A glutamate in a loop of the target, a DUF2492 family protein from Vibrio, sits at the centre of this binding site, where the first and third heavy-chain CDRs of an antibody Fv meet. Other acidic residues lie around it, in loops and on a neighbouring helix. All structures and outcomes here are computed: a model's prediction, not an assay, decides how each change fares.

Target sequence: MSRSVHGHKVMDLLSESDKVFNKVEFLKEMAITFGEDAAFHTCSEKELSAEGLIDLLLNKGKFIESENGLTMAANSRCDH

Starting antibody: VH: QVQLKQSDAELVKPGASVKISCKASGYTFTHYYLHWVKQKPEQGLDWIGYINPYNGYAKYNEKFKDKVTLTADKSSSTASMHLNSLTSEDSAVYFCKRNSDSNAYWGQGTTLTVSS VL: DILMTQSHKFMSTSVGDRVSITCKASQDIGNDLAWYQQKPGRSPKVLIYSASNRNTGVPDRFTGSGSGTDFTLTISNVQSEDLTDYFCQQYYSYPDTFGVGTKLELK

Modelled complex:
């Protein structure tokens, strides 16, 4: 596994999947895709856990959690 | 504000085991990796390893792999470092730390003295 | 492992002087270098990250420069509180490694 996975790759994982995930399911998918030993970073944060990254993306409005699962916000593909 | 508070100094005998703890506050404990560093007087610092408090995954510097076990307790926001089979070479100040992009947050250090 | 070498364990200076502390990596680490200050009995404090970026609250008399293998911490207008220990750290690859430090002393 890489030393650190950029949040963009995690956003790609969600947006390119046909599957609907809640947060717990997406955390499992991140572990499968990137490994349980992966750390995550963004432009502003580093050495995040998978939970830390998802919660950061939710707090920044890049991800939206609803009854229909976890989705990308409409304008999240702009600049970081 | 981010704080890492470590357990008190320890005086132990050779061959014993010890646990050094690091309690986190001011941030979500499970969101960030936590590192451990050893400092001997006049000899500089050694990186021991890190732990992911979310899932318990740890990575170790090869020189400490058989000496150290890292654990994390989510309910108390406390990381622990277990050292086994202590010798005088383990006498040092041990730090926990959390990295950020522009900073590092260090615990106050825990002095371990191994003496017969 | 990447060896971090600080060539001077001790450097003598006077208040008001300009002093430069060097750190050499055994391989190219890009800009993945931090400088720390440590006072006796206390934990290290980050002065510089990414080789040249000052941490918040660090006086502008502290300047980091260099890239690749050769790095410098420069302290202009040395103050009495600056007479302590300084060390570098690479975070390019695990295991993270540290210089053994340079103690800045009154001449």
């Amino acid at each position: 596994m890489s030393r650190s996975v950029h949040g963009h790759k995690v956003m790609d994982l969600l947006s390119e999947s046909d599957k609907v995930f809640n947060k717990v399911e997406f955390l499992k998918e991140m572990a499968i895709t990137f490994g349980e030993d992966a750390a995550f970073h963004t432009c502003s944060e580093k050495e995040l856990s998978a939970e830390g990254l998802i919660d950061l993306l939710l707090n920044k409005g890049k991800f939206i959690e609803s009854e229909n699962g976890l989705t990308m916000a409409a304008n999240s593909r702009c600049d970081h | 504000q981010v704080q890492l508070k470590q357990s008190d100094a320890e005086l132990v005998k050779p061959g014993a085991s010890v646990k050094i703890s690091c309690k986190a506050s001011g941030y979500t404990f499970t969101h960030y990796y936590l590192h451990w560093v050893k400092q001997k007087p006049e000899q500089g610092l050694d990186w021991i390893g890190y732990i992911n408090p979310y899932n318990g995954y740890a990575k170790y510097n090869e020189k400490f792999k058989d000496k150290v076990t890292l654990t994390a307790d989510k309910s108390s926001s406390t990381a622990s470092m277990h050292l086994n089979s202590l010798t005088s070479e383990d006498s040092a100040v041990y730090f926990c730390k959390r990295n950020s992009d522009s900073n590092a947050y260090w615990g106050q250090g825990t002095t371990l003295t191994v003496s017969s | 492992d990447i060896l971090m070498t600080q060539s001077h364990k001790f450097m003598s200076t006077s208040v008001g002087d300009r002093v430069s502390i060097t750190c050499k990596a055994s391989q190219d680490i890009g800009n993945d270098l931090a400088w720390y200050q440590q006072k006796p009995g206390r934990s290290p404090k980050v002065l510089i990250y990414s080789a040249s970026n000052r941490n918040t609250g660090v006086p502008d008399r502290f300047t980091g420069s260099g890239s690749g293998t050769d790095f410098t911490l420069t302290i202009s207008n040395v103050q009495s509180e600056d007479l302590t220990d300084y060390f570098c750290q690479q975070y390019y690859s695990y295991p993270d490694t540290f210089g053994v430090g340079t103690k800045l002393e009154l001449k």

Antibody residues are marked HC (heavy chain) or LC (light chain) and numbered sequentially along each chain. Unmarked residues, such as that glutamate, Glu47, belong to the target. Each trial builds on the best design so far and is compared with it.

Trial 1 combines HC H31G and HC Y50F, and predicted binding is greatly reduced. HC His31, in CDR-H1, pairs its backbone with Ser49, rests against Glu51 and Gly52, and hydrogen-bonds to Asp55. HC Tyr50, in CDR-H2, only grazes Asp37. The variant has no reliably modelled pose. Glycine removes the side chain that reaches the helix, a likely cost, though the two changes cannot be separated.

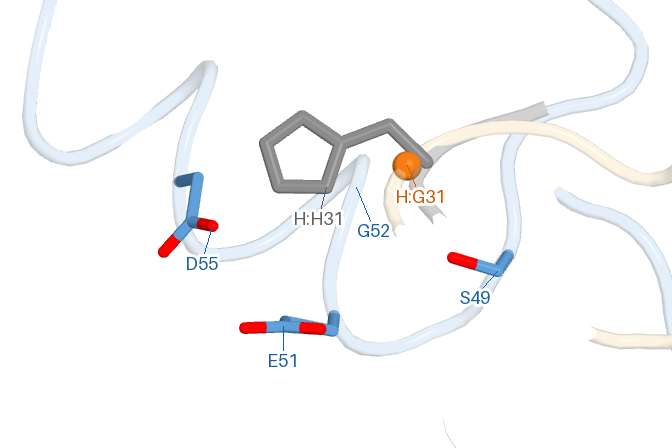
HC H31G beside Ser49, Glu51, Gly52 and Asp55, with the old side chain in gray, the new in orange and target residues in blue. Only one of the repeated predictions is pictured each time, with dashes for its possible hydrogen bonds; the text follows the consensus of the predictions, so the two can differ.

In trial 2, HC Y33D is predicted to weaken binding sharply. HC Tyr33, in CDR-H1, lies against Ala39, Glu47 and Leu48, hydrogen-bonds to the Ala38 backbone, and pairs its own backbone with that of Glu47. With aspartate, the model cannot place the antibody confidently. A short, negative side chain probably packs poorly here and repels Glu47.

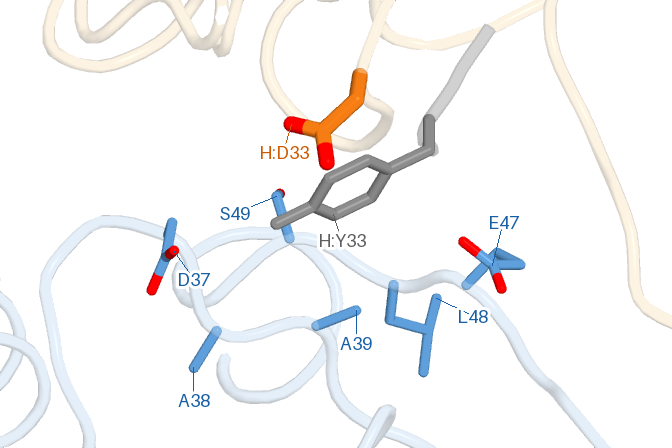
HC Y33D with Ala38, Ala39, Glu47 and Leu48.

Trial 3 makes HC N52Y and HC Y57H in CDR-H2, and predicted binding falls steeply. HC Asn52 only brushes Ser49, while HC Tyr57 leans on Asp37. No dependable pose results. The new tyrosine may crowd the interface, or the smaller histidine may cover Asp37 less well.

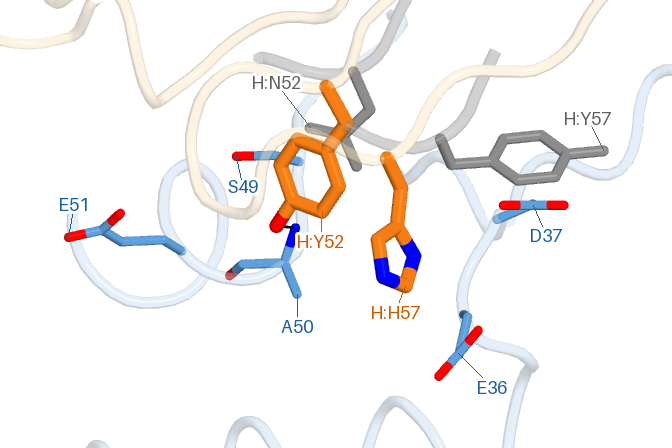
HC N52Y and HC Y57H with Asp37, Ser49 and Glu51.

HC N99R, in trial 4, is predicted to weaken binding greatly. HC Asn99, in CDR-H3, both touches and hydrogen-bonds to Glu47. Arginine might seem a natural partner for glutamate, yet it leaves the pose uncertain. Its long side chain may simply not fit so close to the target loop.

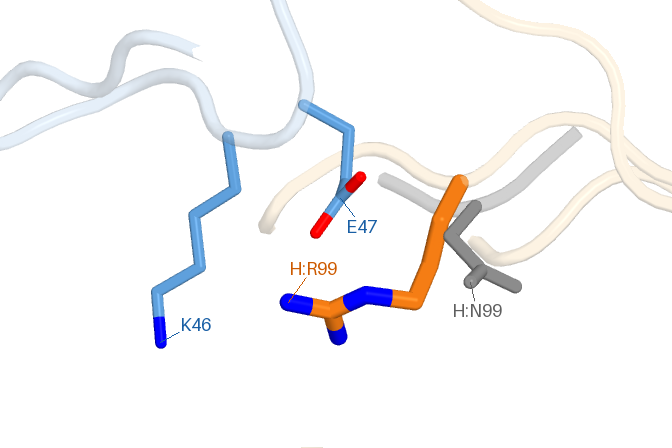
HC N99R with Lys46 and Glu47.

Trial 5 pairs HC Y33G with LC Y92F, and predicted binding is much reduced. LC Tyr92, in CDR-L3, has no consistent contact with the target, whereas glycine strips away the HC side chain that covers Ala39, Glu47 and Leu48. The complex is no longer modelled with confidence. Lost packing is the likelier cause, although neither change is tested alone.

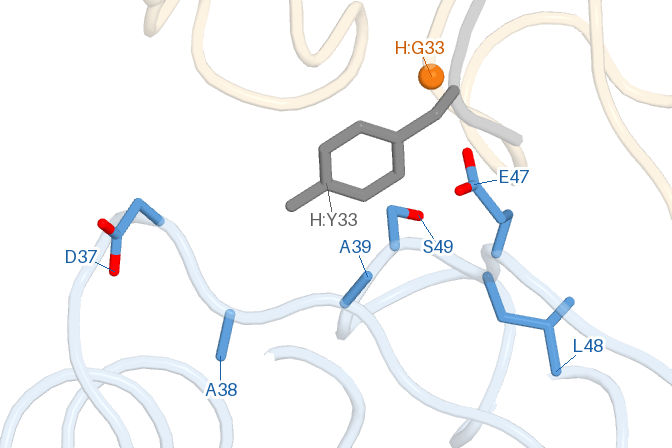
HC Y33G with Ala39, Glu47 and Leu48.

With HC Y33N in trial 6, predicted binding again drops heavily, and no trustworthy pose emerges. Asparagine is neutral, so repulsion cannot be the whole explanation for the aspartate result. The position seems to need nonpolar bulk against Ala39 and the Glu47 side chain.

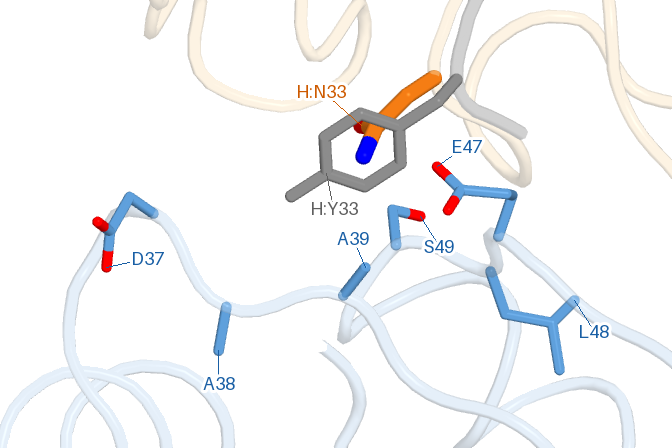
HC Y33N with Ala38, Ala39, Glu47 and Leu48.

Trial 7 tests HC Y32D, which is predicted to weaken binding severely. HC Tyr32, in CDR-H1, hydrogen-bonds to Glu45 and sets its ring against Leu48. The variant finds no settled pose. Aspartate plausibly undermines both roles, offering little surface to the leucine and a like charge to the glutamate.

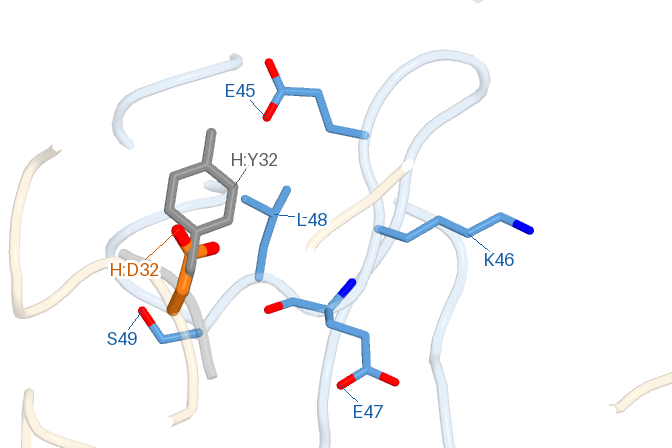
HC Y32D with Glu45 and Leu48.

Trial 8 joins HC Y32D to HC Y54W, and predicted binding is again far lower. HC Tyr54, in CDR-H2, lies against Leu27 and Glu51. Tryptophan offers a larger ring, but the pose remains unresolved. Since HC Y32D is damaging by itself, this says little about tryptophan except that it brings no rescue.

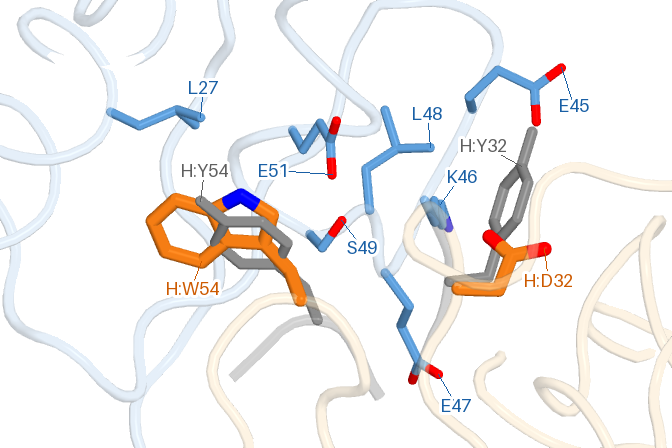
HC Y54W and HC Y32D with Leu27, Glu45, Leu48 and Glu51.

In trial 9, HC H31Y alone causes a large loss of predicted binding. The model gives no reliable arrangement to inspect. Tyrosine can also donate a hydrogen bond, but it is longer than histidine and may be unable to reach Asp55 properly while fitting against Gly52.

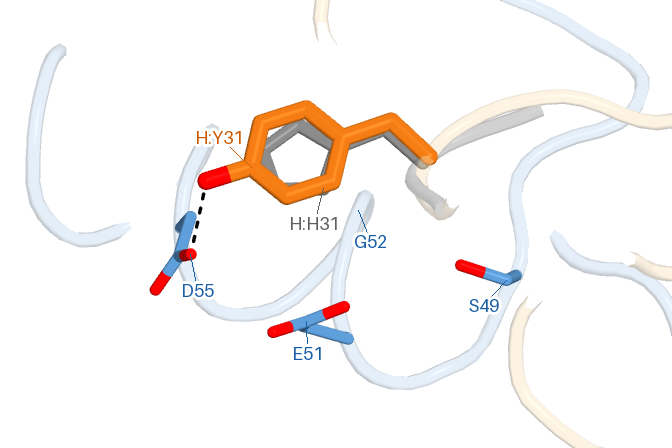
HC H31Y with Ser49, Glu51, Gly52 and Asp55.

Trial 10 introduces HC T30Y and HC H35N, which together are predicted to weaken binding greatly. HC Thr30, in CDR-H1, hydrogen-bonds to Glu51 and, through its backbone, to Ser49. HC His35 touches and hydrogen-bonds to Glu47. The pose becomes uncertain. Tyrosine may be too bulky for the first site, or asparagine too short for the second.

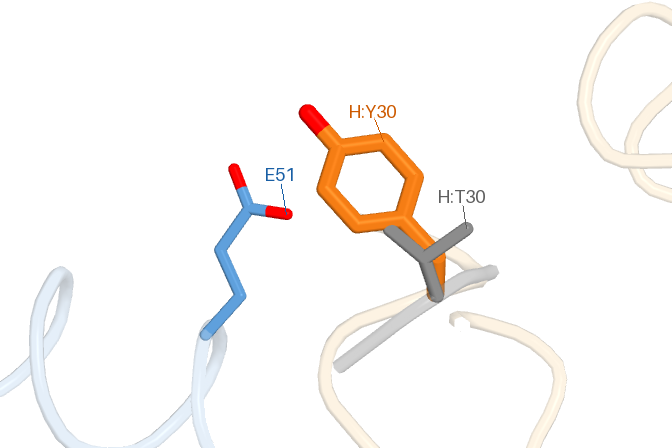
HC T30Y with Glu51.

For HC T30I with HC H31R, in trial 11, predicted binding is strongly reduced. HC Arg31 keeps the backbone pairing with Ser49, lies against Gly52 and Leu56, and forms a salt bridge with Asp55. HC Ile30, however, loses threonine's hydrogen bonds and only skims Ser49.

Elsewhere, HC Tyr33 trades its packing on Glu47 and Leu48 for Ser49, and HC Asn55 loses its hydrogen bond to the Glu36 backbone. New hydrogen bonds from HC Tyr50 to Asp37 and HC Asn52 to Glu51 apparently do not compensate. An attractive salt bridge can come with a poorer overall fit. The starting antibody remains the best design so far.

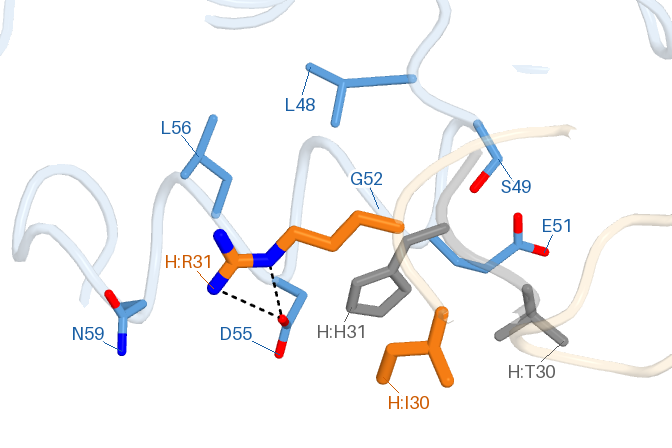
HC H31R and HC T30I with Ser49, Glu51, Gly52, Asp55 and Leu56.

In trial 12, HC S100T is predicted to strengthen binding. HC Ser100, in CDR-H3, scarcely reaches Lys46, but threonine hydrogen-bonds to it through the backbone. The branched side chain may steady the loop in a shape that favors this bond. The change is carried forward.

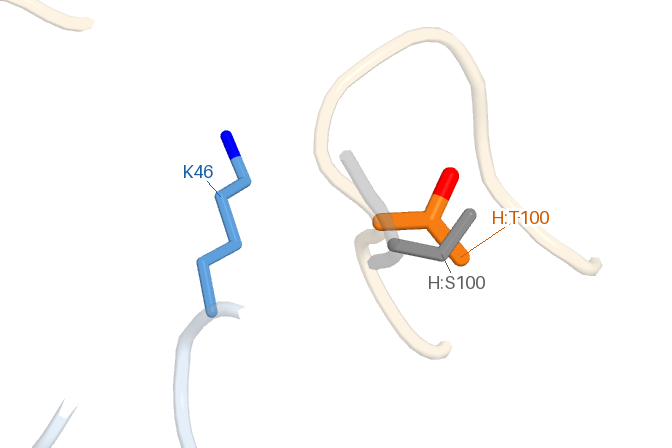
HC S100T with Lys46.

Trial 13 combines HC Y33L and HC N99P, and predicted binding is improved. HC Leu33 retains the packing on Ala39 and Glu47 and the backbone pairing with Glu47, while giving up the Ala38 hydrogen bond and the Leu48 contact. HC Pro99 still touches Glu47 but no longer hydrogen-bonds to it. LC Tyr94 also regains its starting contact with Arg3.

Leucine plausibly supplies the nonpolar bulk that aspartate, glycine and asparagine lack, and compact proline may stiffen CDR-H3. Neither can be credited alone, and both join HC S100T in the best design so far.

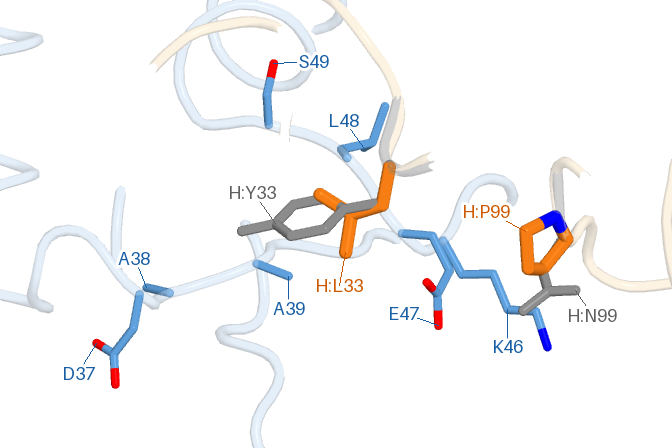
HC Y33L and HC N99P with Ala38, Ala39, Glu47 and Leu48.

Trial 14 makes HC Y50M and LC D32K, and predicted binding is greatly reduced. Methionine, like the tyrosine before it, only grazes Asp37, and the faint contact of LC Asp32 in CDR-L1 with Met1 disappears. HC Lys59 gains a salt bridge with Asp37, HC Tyr57 meets Glu36 and HC Leu33 meets Ser49. Meanwhile HC Asn55 loses its bond to Glu36, and HC Tyr54 loses a contact with Ser49. This suggests a shifted fit, but the contacts do not explain so large a drop.

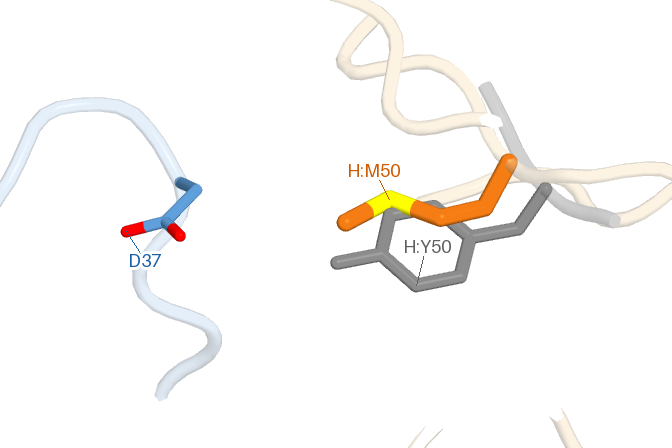
HC Y50M with Asp37.

HC L33P, in trial 15, is predicted to weaken binding drastically. Leucine packs against Ala39 and shares a backbone hydrogen bond with Glu47, whereas the proline variant has no convincing pose. Proline lacks an amide hydrogen and restricts the backbone, so it probably disrupts that pairing despite being nonpolar.

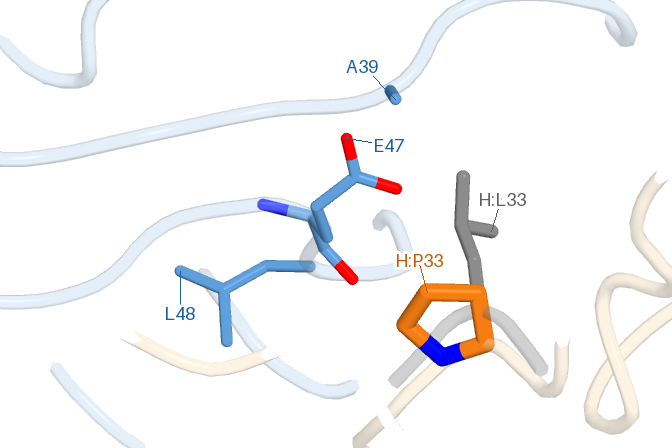
HC L33P, laid onto the earlier design's pose, with Ala39, Glu47 and Leu48.

Trial 16 brings HC T30S and HC Y54F, leaving predicted binding essentially unchanged. HC Ser30 keeps the hydrogen bonds to Ser49 and Glu51, and HC Phe54 lies against Leu27, Ser49 and Glu51 as tyrosine does. The small hydroxyl side chain and the aromatic ring seem to be the useful features. Neither change is kept.

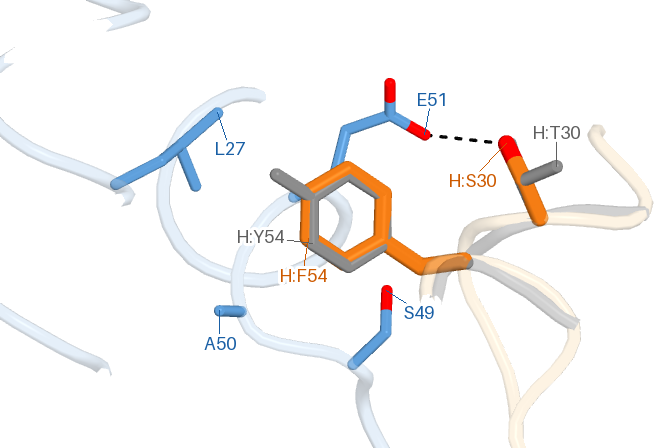
HC Y54F and HC T30S with Leu27, Ser49 and Glu51.

With HC Y54F alone, in trial 17, predicted binding stays about the same. The ring keeps the same neighbours, suggesting that the tyrosine hydroxyl contributes little. The change is not carried forward.

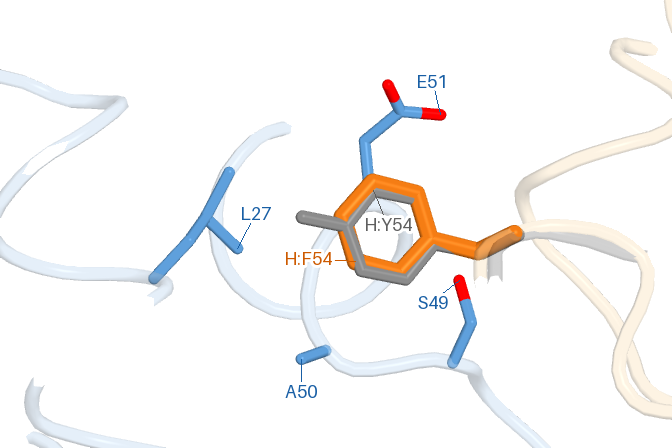
HC Y54F with Leu27, Ser49 and Glu51.

The best design overall comes from trial 13 and carries HC Y33L, HC N99P and HC S100T. Its interface is modelled confidently, and its predicted binding is far stronger than that of the starting antibody.

Final antibody: VH: QVQLKQSDAELVKPGASVKISCKASGYTFTHYLLHWVKQKPEQGLDWIGYINPYNGYAKYNEKFKDKVTLTADKSSSTASMHLNSLTSEDSAVYFCKRPTDSNAYWGQGTTLTVSS VL: DILMTQSHKFMSTSVGDRVSITCKASQDIGNDLAWYQQKPGRSPKVLIYSASNRNTGVPDRFTGSGSGTDFTLTISNVQSEDLTDYFCQQYYSYPDTFGVGTKLELK

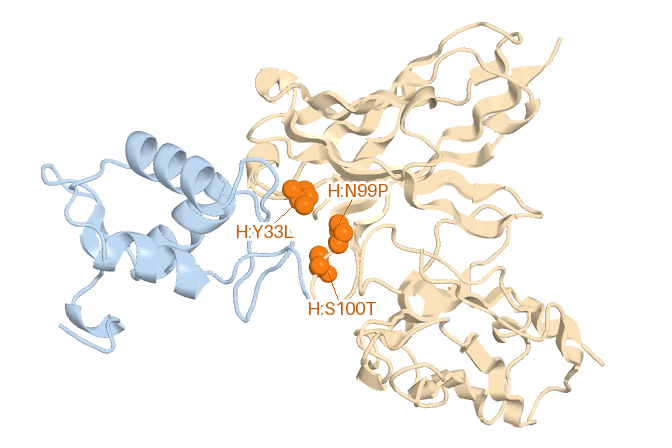
The whole final complex, with the target in pale blue, the antibody in pale orange and the side chains that differ from the start as orange spheres.

The predictions favor a binder that closely follows the target stretch from Glu45 to Ser49, with CDR-H1 carrying much of the interface. They favor a small hydroxyl side chain at HC 30 for Glu51, histidine at HC 31 for Asp55, and tyrosine at HC 32 for Glu45 and Leu48. HC 33 suits a sizeable nonpolar side chain on a backbone free to pair with Glu47, which HC His35 also hydrogen-bonds. In CDR-H3, threonine is favored at HC 100, and proline at HC 99 when paired with HC Leu33. At HC 54, either tyrosine or phenylalanine serves against Leu27.

The predictions disfavor aspartate at HC 32, small polar residues or proline at HC 33, tyrosine at HC 31 and arginine at HC 99. Although the site is acidic, no variant that adds a lysine or arginine improves predicted binding, so close fit and preserved backbone hydrogen bonds appear to be better guides than charge alone.